Scientist: The target is an Activator of Hsp90 ATPase homologue 1/2-like C-terminal domain-containing protein from Streptomyces: MTVTVDDRIEREVYVPAPIDRVWRVLTTPEHIRVWYAPGGCEIDPHPGGRLRFRWDEHGEFHGQVERAVPDTLFRFRLALEPDHAPSGPGEATLVEFALSPEGQGTRLRLAESGIRALAVPDDAKAKHAEYATLSWTSALEELAAIAAASHN

The starting design is a 63-residue minibinder: MTIKEELKELYEENPEAFPEVLREYLADDRYSPEEKREFKRYARYFLRPLGYLVMKRERERRR

This is the structural model for those sequences.
């Protein structure tokens, strides 16, 4: 029996809010603790910037920003395991949020890639893909709700 | 016992089953859309670390 593991997760959501509002919700720690990392975060949203995302019982997942183009693109590497800096692709995935105008709102696209390159067994890669898909789906729904609520 | 308490207990006792049980709650017509949104919001406390937790337990079993 062959286990097939997708390297990439893709999700998208329409947000009925201006693109600069969506960018702020995406990159502001106060909002991130609501839609993503409930234990809080540190974020420097500039190239090379440091990211830390906390889940209380599991510690701190480390990340580093690769690209940050306001209102357009936010790309960062995110550690698979908490509490240490990843040493390369085998210990981190690449996460990318892309924003584009759509009507009077924003189309927000999420991709996480590099799952096949993780230095873990294939069944662990498959489980990561499954669980991260659920996590991003829920996170994007909450992000959209936050952005839309303030716009009212 | 609340759904929140049930999901936490499931995560702690049998984390590999958590995604399927969550899907079952979300498919259950007894819950309103607003209640299902709260299930998803609460599940977020567990979903990102879940992959790590399962991998960690697998490594421990292999030792």
């Amino acid at each position: 029996m062959t286990v097939t593991v997708d390297d990439r997760i893709e999700r998208e959501v329409y947000v009925p809010a201006p693109i600069d509002r969506v960018w702020r919700v995406l990159t502001t720690p106060e909002h991130i603790r609501v839609w993503y990392a409930p234990g809080g975060c540190e974020i420097d949203p500039h190239p090379g910037g440091r990211l830390r995302f906390r889940w209380d019982e599991h510690g701190e997942f480390h990340g580093q920003v690769e690209r940050a183009v306001p209102d357009t693109l936010f790309r960062f590497r995110l550690a698979l395991e908490p509490d240490h800096a990843p040493s390369g692709p085998g210990e981190a995935t690449l996460v990318e949020f892309a924003l584009s105008p759509e009507g009077q709102g924003t189309r927000l696209r999420l991709a996480e890639s590099g799952i096949r390159a993780l230095a873990v067994p294939d069944d662990a890669k498959a489980k990561h893909a499954e669980y991260a898909t659920l996590s991003w789906t829920s996170a994007l729904e909450e992000l959209a709700a936050i952005a839309a609520a303030s716009h009212n | 016992m609340t759904i929140k308490e049930e999901l936490k207990e499931l995560y702690e006792e049998n984390p590999e089953a958590f995604p399927e049980v969550l899907r079952e709650y979300l498919a259950d017509d007894r819950y309103s859309p607003e209640e299902k949104r709260e299930f998803k919001r609460y599940a977020r406390y567990f979903l990102r670390p879940l992959g790590y937790l399962v991998m960690k337990r697998e490594r421990e079993r292999r030792r």

Where do they meet?

Colleague: Mainly along the binder's third helix, with help from the first two. The target offers aromatic residues such as Trp55, His58 and Tyr131, with glutamates including Glu81, Glu130, Glu141 and Glu142 around them. Each effect comes from a model's assessment of a predicted interface, so structures and outcomes alike are computed, not measured.

Scientist: Call the best design so far the parent. The first trial combines R41N, R59F and R62L. What do those arginines touch?

Colleague: Arg59 forms a salt bridge with the target's Glu81, while Arg41 grazes its Ser138 and Glu142, and Arg62 its Pro121. The variant is less likely to bind, by the model, and has no reliable pose. Removing positive charge near glutamates may hurt, but no single mutation can be blamed.

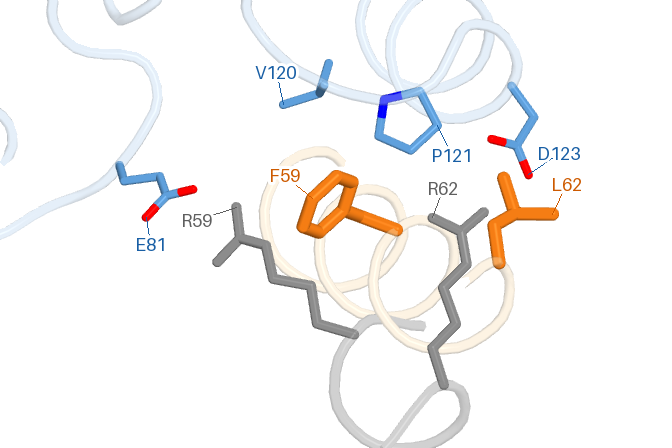
R59F and R62L, laid onto the parent's pose near target Glu81 and Pro121, with old side chains gray, new ones orange and target residues blue. In every panel, a dashed line is a polar contact in that particular model; the text counts only contacts that most of the models share.

Scientist: What about K40V? Lys40 pairs with the target's Glu141, and a backbone hydrogen bond links it to Ser138.

Colleague: The model makes binding less likely and cannot place the binder confidently. Valine offers the glutamate no charge and is poorer at forming helices; either could matter.

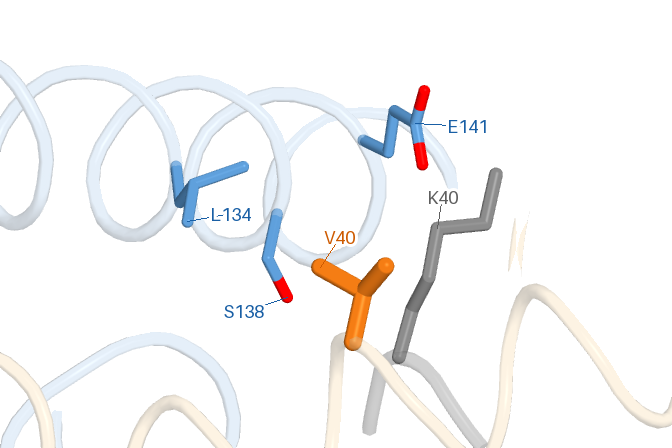
K40V beside target Leu134, Ser138 and Glu141.

Scientist: And R44T?

Colleague: Arg44 hydrogen-bonds to the target's Val34, Trp35, Trp55 and Ser138 and forms a salt bridge with Glu142. With threonine, predicted binding is less likely and the pose uncertain. A short, neutral side chain presumably cannot span that network.

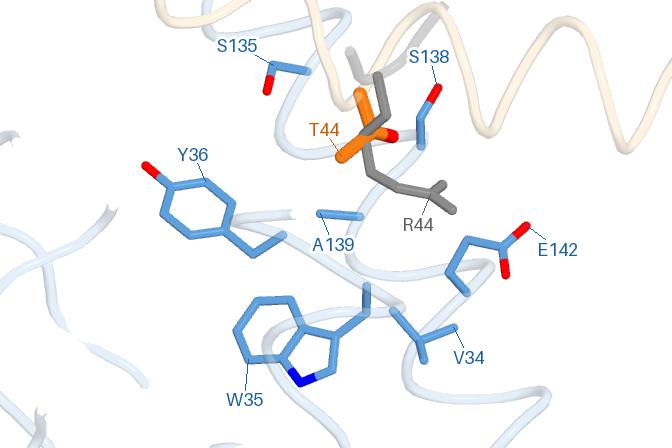
R44T among target Val34, Trp35, Ser138 and Glu142.

Scientist: In the second helix, Pro19 rests against the target's Tyr131 and Leu134. What does P19A do?

Colleague: It makes binding more likely, by the model, and joins the parent. Ala19 keeps only the Tyr131 contact, so added packing is not the explanation. Alanine may simply suit the helix better.

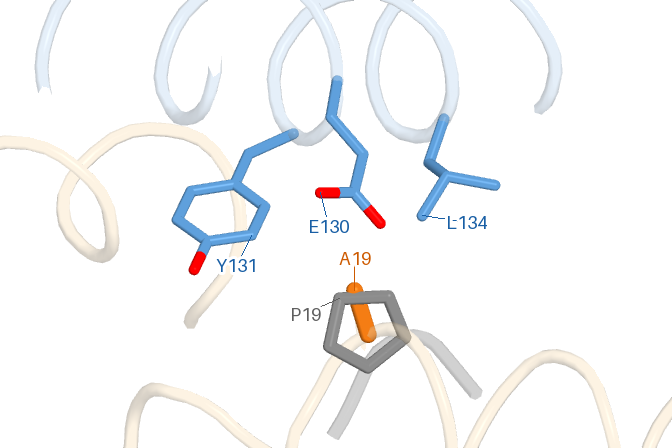
P19A near target Glu130, Tyr131 and Leu134.

Scientist: Next come R44V, L50Y and E58K.

Colleague: Arg44 holds the target's Ser138 and Glu142, Leu50 lies against its Tyr131, and Glu58 sits near the like-charged Asp123. This variant is far less likely to bind in the model, with no dependable pose. Losing Arg44 is a plausible cause, given R44T, though the others may contribute.

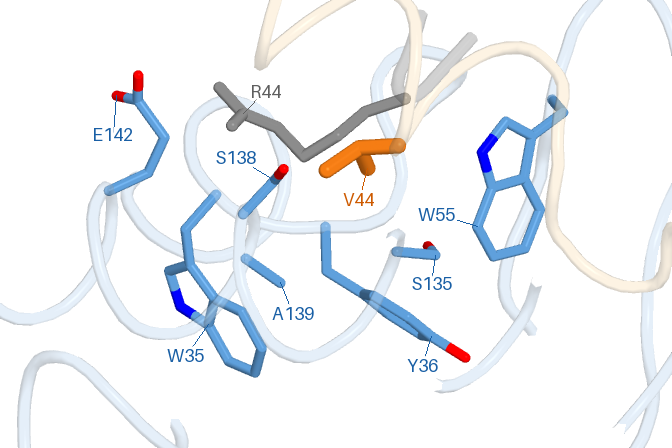
R44V with target Trp35, Ser138 and Glu142.

Scientist: How about E16Q, R23F and F46V?

Colleague: Glu16 only brushes the target's Lys127 and Tyr131. Arg23 pairs with its Glu130 and touches Leu134, while Phe46 has no consistent target contact. The model rates binding less likely and settles on no pose. Lost charge pairing or disturbed packing within the binder could be responsible.

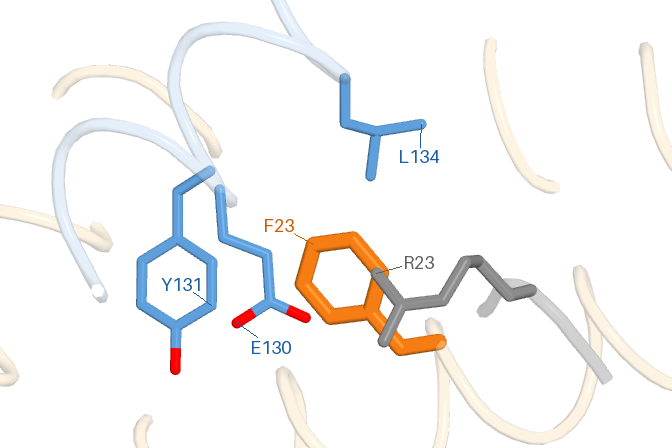
R23F facing target Glu130, Tyr131 and Leu134.

Scientist: Gly51 hardly reaches the target's Tyr131. What happens with G51S?

Colleague: Binding becomes more likely, by the model, so the parent takes on Ser51. It hydrogen-bonds to the target's His128, and the binder's Val54 gains packing against Tyr131. Serine probably supplies a polar partner with little bulk, and may steady the helix compared with glycine.

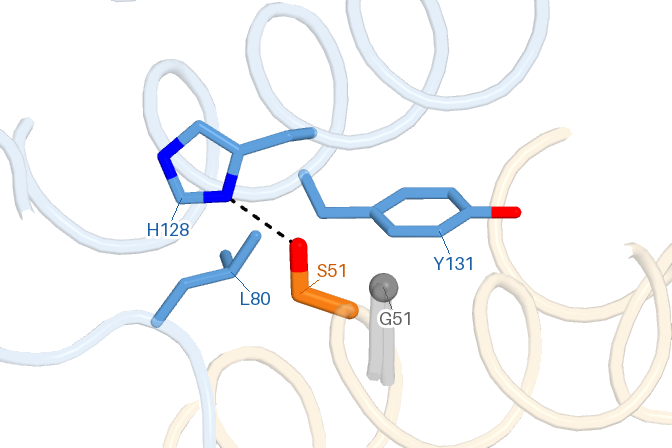
G51S with target Leu80, His128 and Tyr131.

Scientist: Its neighbour Leu50 leans on the target's Tyr131. What about L50V?

Colleague: That is predicted to be less likely to bind. Val50 still meets Tyr131, but contacts shift elsewhere, and the binder's Tyr45 loses a backbone hydrogen bond to the target's Trp55. The smaller side chain may seat the helix differently in this parent.

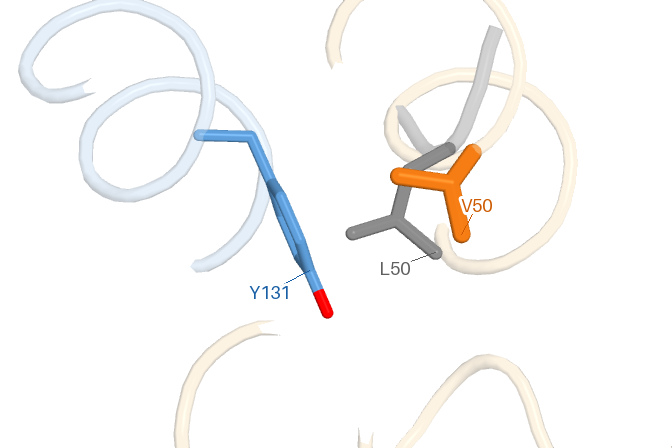
L50V against target Tyr131.

Scientist: And Y11F, where Tyr11 lies against the target's His58?

Colleague: By the model, it is less likely to bind. Phe11 keeps that packing, while the binder's Lys40 and Arg44 lose backbone hydrogen bonds. The local contacts don't explain why the hydroxyl matters.

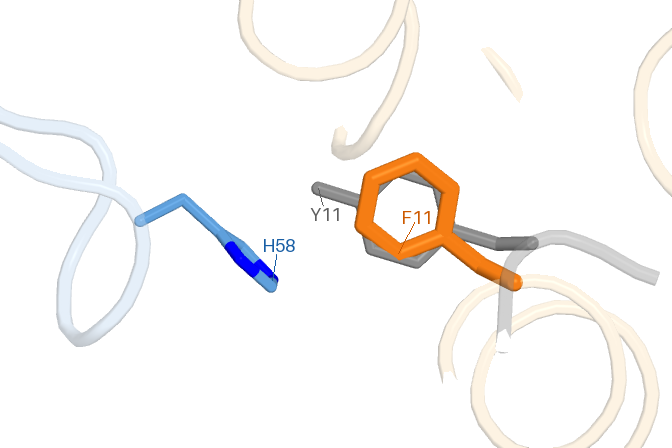
Y11F beside target His58.

Scientist: Now R23I, P49I and L50V together. Arg23 pairs with the target's Glu130, Pro49 touches its Trp55 and His58, and Leu50 its Tyr131.

Colleague: The combination is more likely to bind, by the model, and all three enter the parent. Ile23 trades the salt bridge for packing against the target's Glu130, Tyr131 and Leu134. Ile49 keeps proline's partners and adds Phe61, while Val50 stays on Tyr131. Broader hydrophobic contact and a helix freed of proline probably help. The credit can't be divided, though L50V alone was unfavorable, so its company evidently matters.

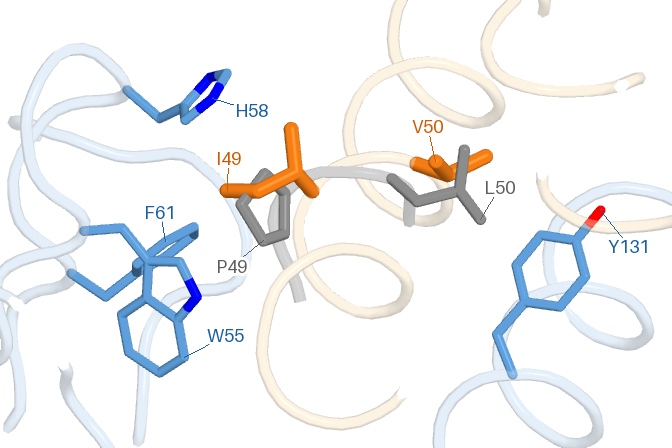
P49I and L50V with target Trp55, His58, Phe61 and Tyr131.

Scientist: What of R48P? Arg48 lies against the target's Trp55, Phe61 and Leu78 and hydrogen-bonds to the backbone of Ala79.

Colleague: The model finds it about as likely to bind, and the parent stays. Pro48 touches only the target's Trp55 and Ser135. Arginine's wider contacts seem dispensable here, though it is unclear why a helix-straining proline is tolerated.

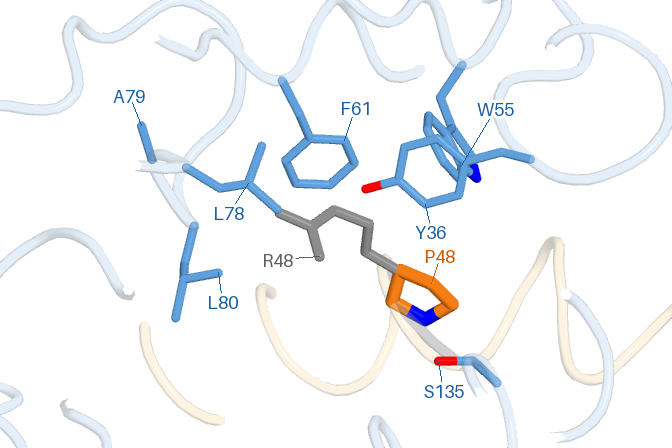
R48P near target Trp55, Phe61, Leu78 and Ser135.

Scientist: R62E reverses a charge that rests on the target's Pro121. Does it matter?

Colleague: The predicted chance of binding is essentially unchanged, so Arg62 remains. Glu62 also meets Pro121, suggesting this contact doesn't depend on charge.

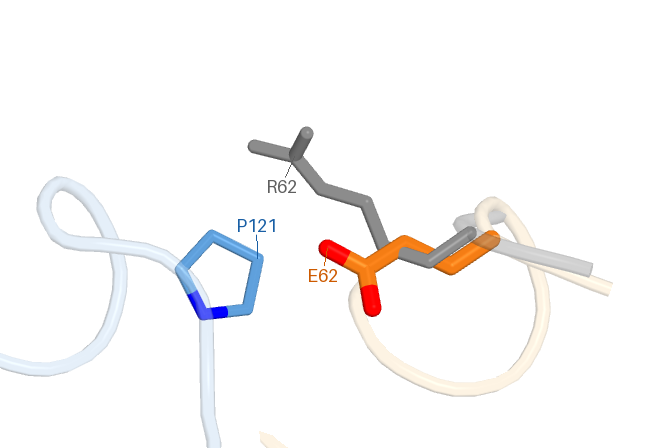
R62E beside target Pro121.

Scientist: What about K40R, Y45F and M55Q?

Colleague: Lys40 pairs with the target's Glu141. Tyr45 touches its Pro38, Trp55 and His58 and hydrogen-bonds to Asp56, while Met55 contacts its Leu80, Val120 and His128. Binding is far less likely, by the model. Arg40 lacks the salt bridge, Phe45 loses the Asp56 bond and some packing, and Gln55 retains only Val120. These conservative-looking mutations each shed contacts, and the costs may add up.

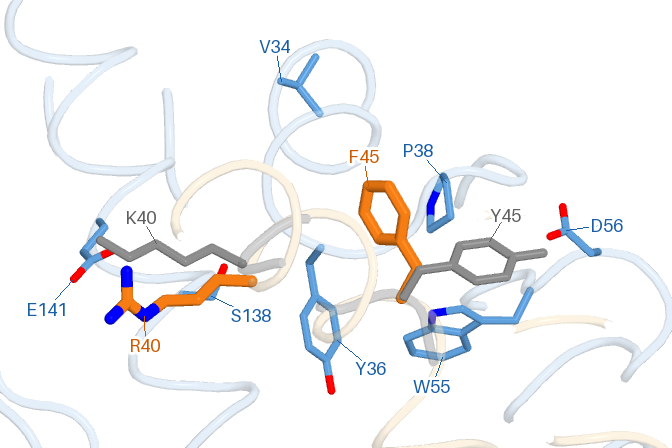
Y45F and K40R with target Pro38, Trp55, Asp56 and Glu141.

Scientist: Then R44L, R48L and R59V. Those arginines reach the target's Glu142, Ala79 backbone and Glu81, respectively.

Colleague: Modelled binding becomes far less likely, and no convincing pose emerges. Hydrophobic side chains cannot replace those polar bonds. Since position 48 tolerates proline, suspicion falls more on 44 and 59.

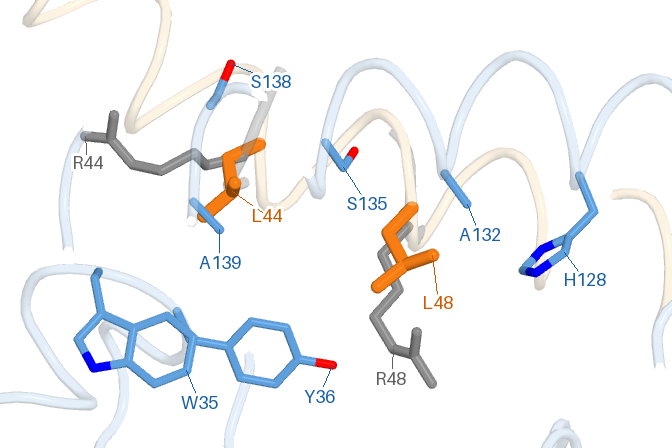
R44L and R48L near target Trp35, His128, Ser135 and Ser138.

Scientist: And R44E, R48M and V54I? Besides those two arginines, this changes Val54, which sits against the target's Ala124 and Lys127.

Colleague: The model judges this far less likely to bind and leaves its placement unresolved. Glu44 would put negative charge near the target's Glu142, a likely penalty, though it isn't tested alone.

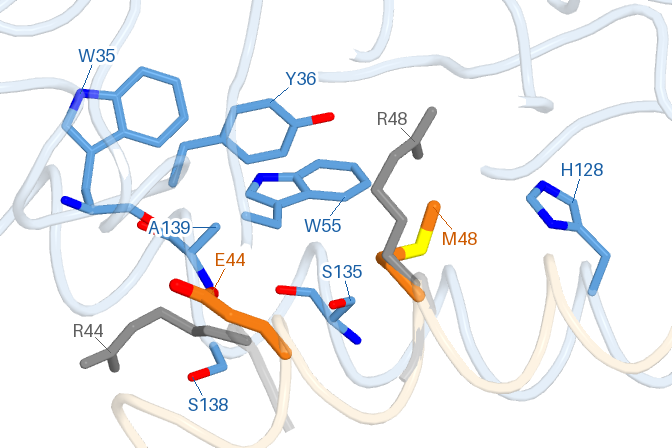
R44E and R48M near target Trp35, Trp55, Ser135 and Ser138.

Scientist: How do Y45F, M55R and R59H fare? Tyr45 bonds to the target's Asp56, Met55 covers its Leu80 and Val120, and Arg59 pairs with Glu81.

Colleague: They leave the design far less likely to bind, by the model, and the pose shifts. Phe45 moves among the target's Tyr36, Phe53, Trp55 and Phe61, Arg55 pairs with Asp123, and His59 has no stable contact. The binder's Lys40 also loses its salt bridge. The new contacts apparently don't repay the lost ones.

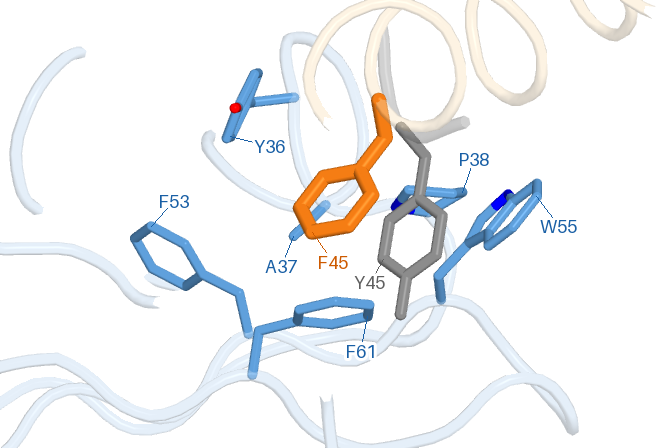
Y45F near target Tyr36, Phe53, Trp55 and Phe61, with the parent laid onto the variant's pose.

Scientist: And Y45F with S51E and E58K? Alongside Tyr45's contacts, Ser51 bonds to the target's His128, and Glu58 touches its Pro121 and Ala124.

Colleague: Here the model says less likely to bind. Glu51 keeps the His128 bond and Lys58 pairs with the target's Asp123, but Phe45 touches only its Val34 and Pro38. Losing the hold on Trp55 and Asp56 may outweigh the new salt bridge.

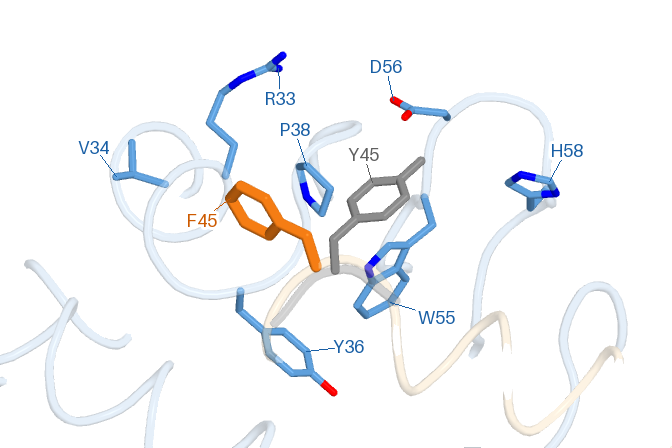
Y45F with target Val34, Pro38, Trp55 and Asp56.

Scientist: Which design comes out best?

Colleague: The parent carrying P19A, R23I, P49I, L50V and G51S. By the model, it is far more likely to bind than the start, with a confidently predicted interface: MTIKEELKELYEENPEAFAEVLIEYLADDRYSPEEKREFKRYARYFLRIVSYLVMKRERERRR

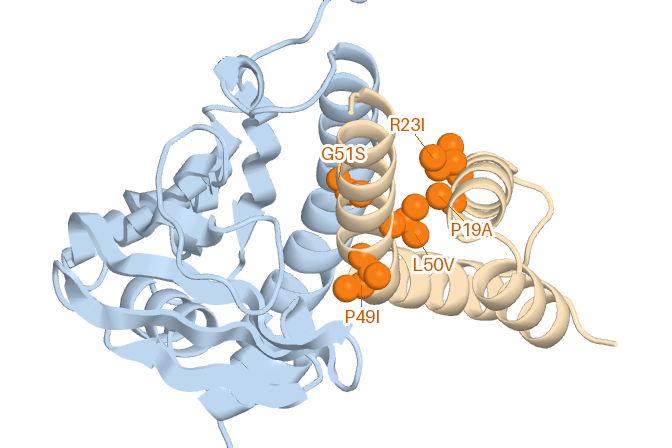
The final complex, with the target pale blue, the binder pale orange and side chains that differ from the start as orange spheres.

Scientist: So what does this target want from a binder?

Colleague: The predictions favor a helix with hydrophobic packing between charged anchors. Keep Lys40 and Arg44 facing the target's Glu141 and Glu142. Use alanine at binder position 19, serine at 51 to reach the target's His128, and tyrosine at 11. Ile23, Ile49 and Val50 are favored as a set, covering the target's aromatic residues and Leu134.

Tyr45, Met55 and Arg59 also look worth keeping, though they are only ever changed alongside other residues. Positions 48 and 62 each tolerate a drastic substitution. The predictions argue against short, hydrophobic or acidic replacements for Arg44, and against giving up established packing and hydrogen bonds for a new salt bridge.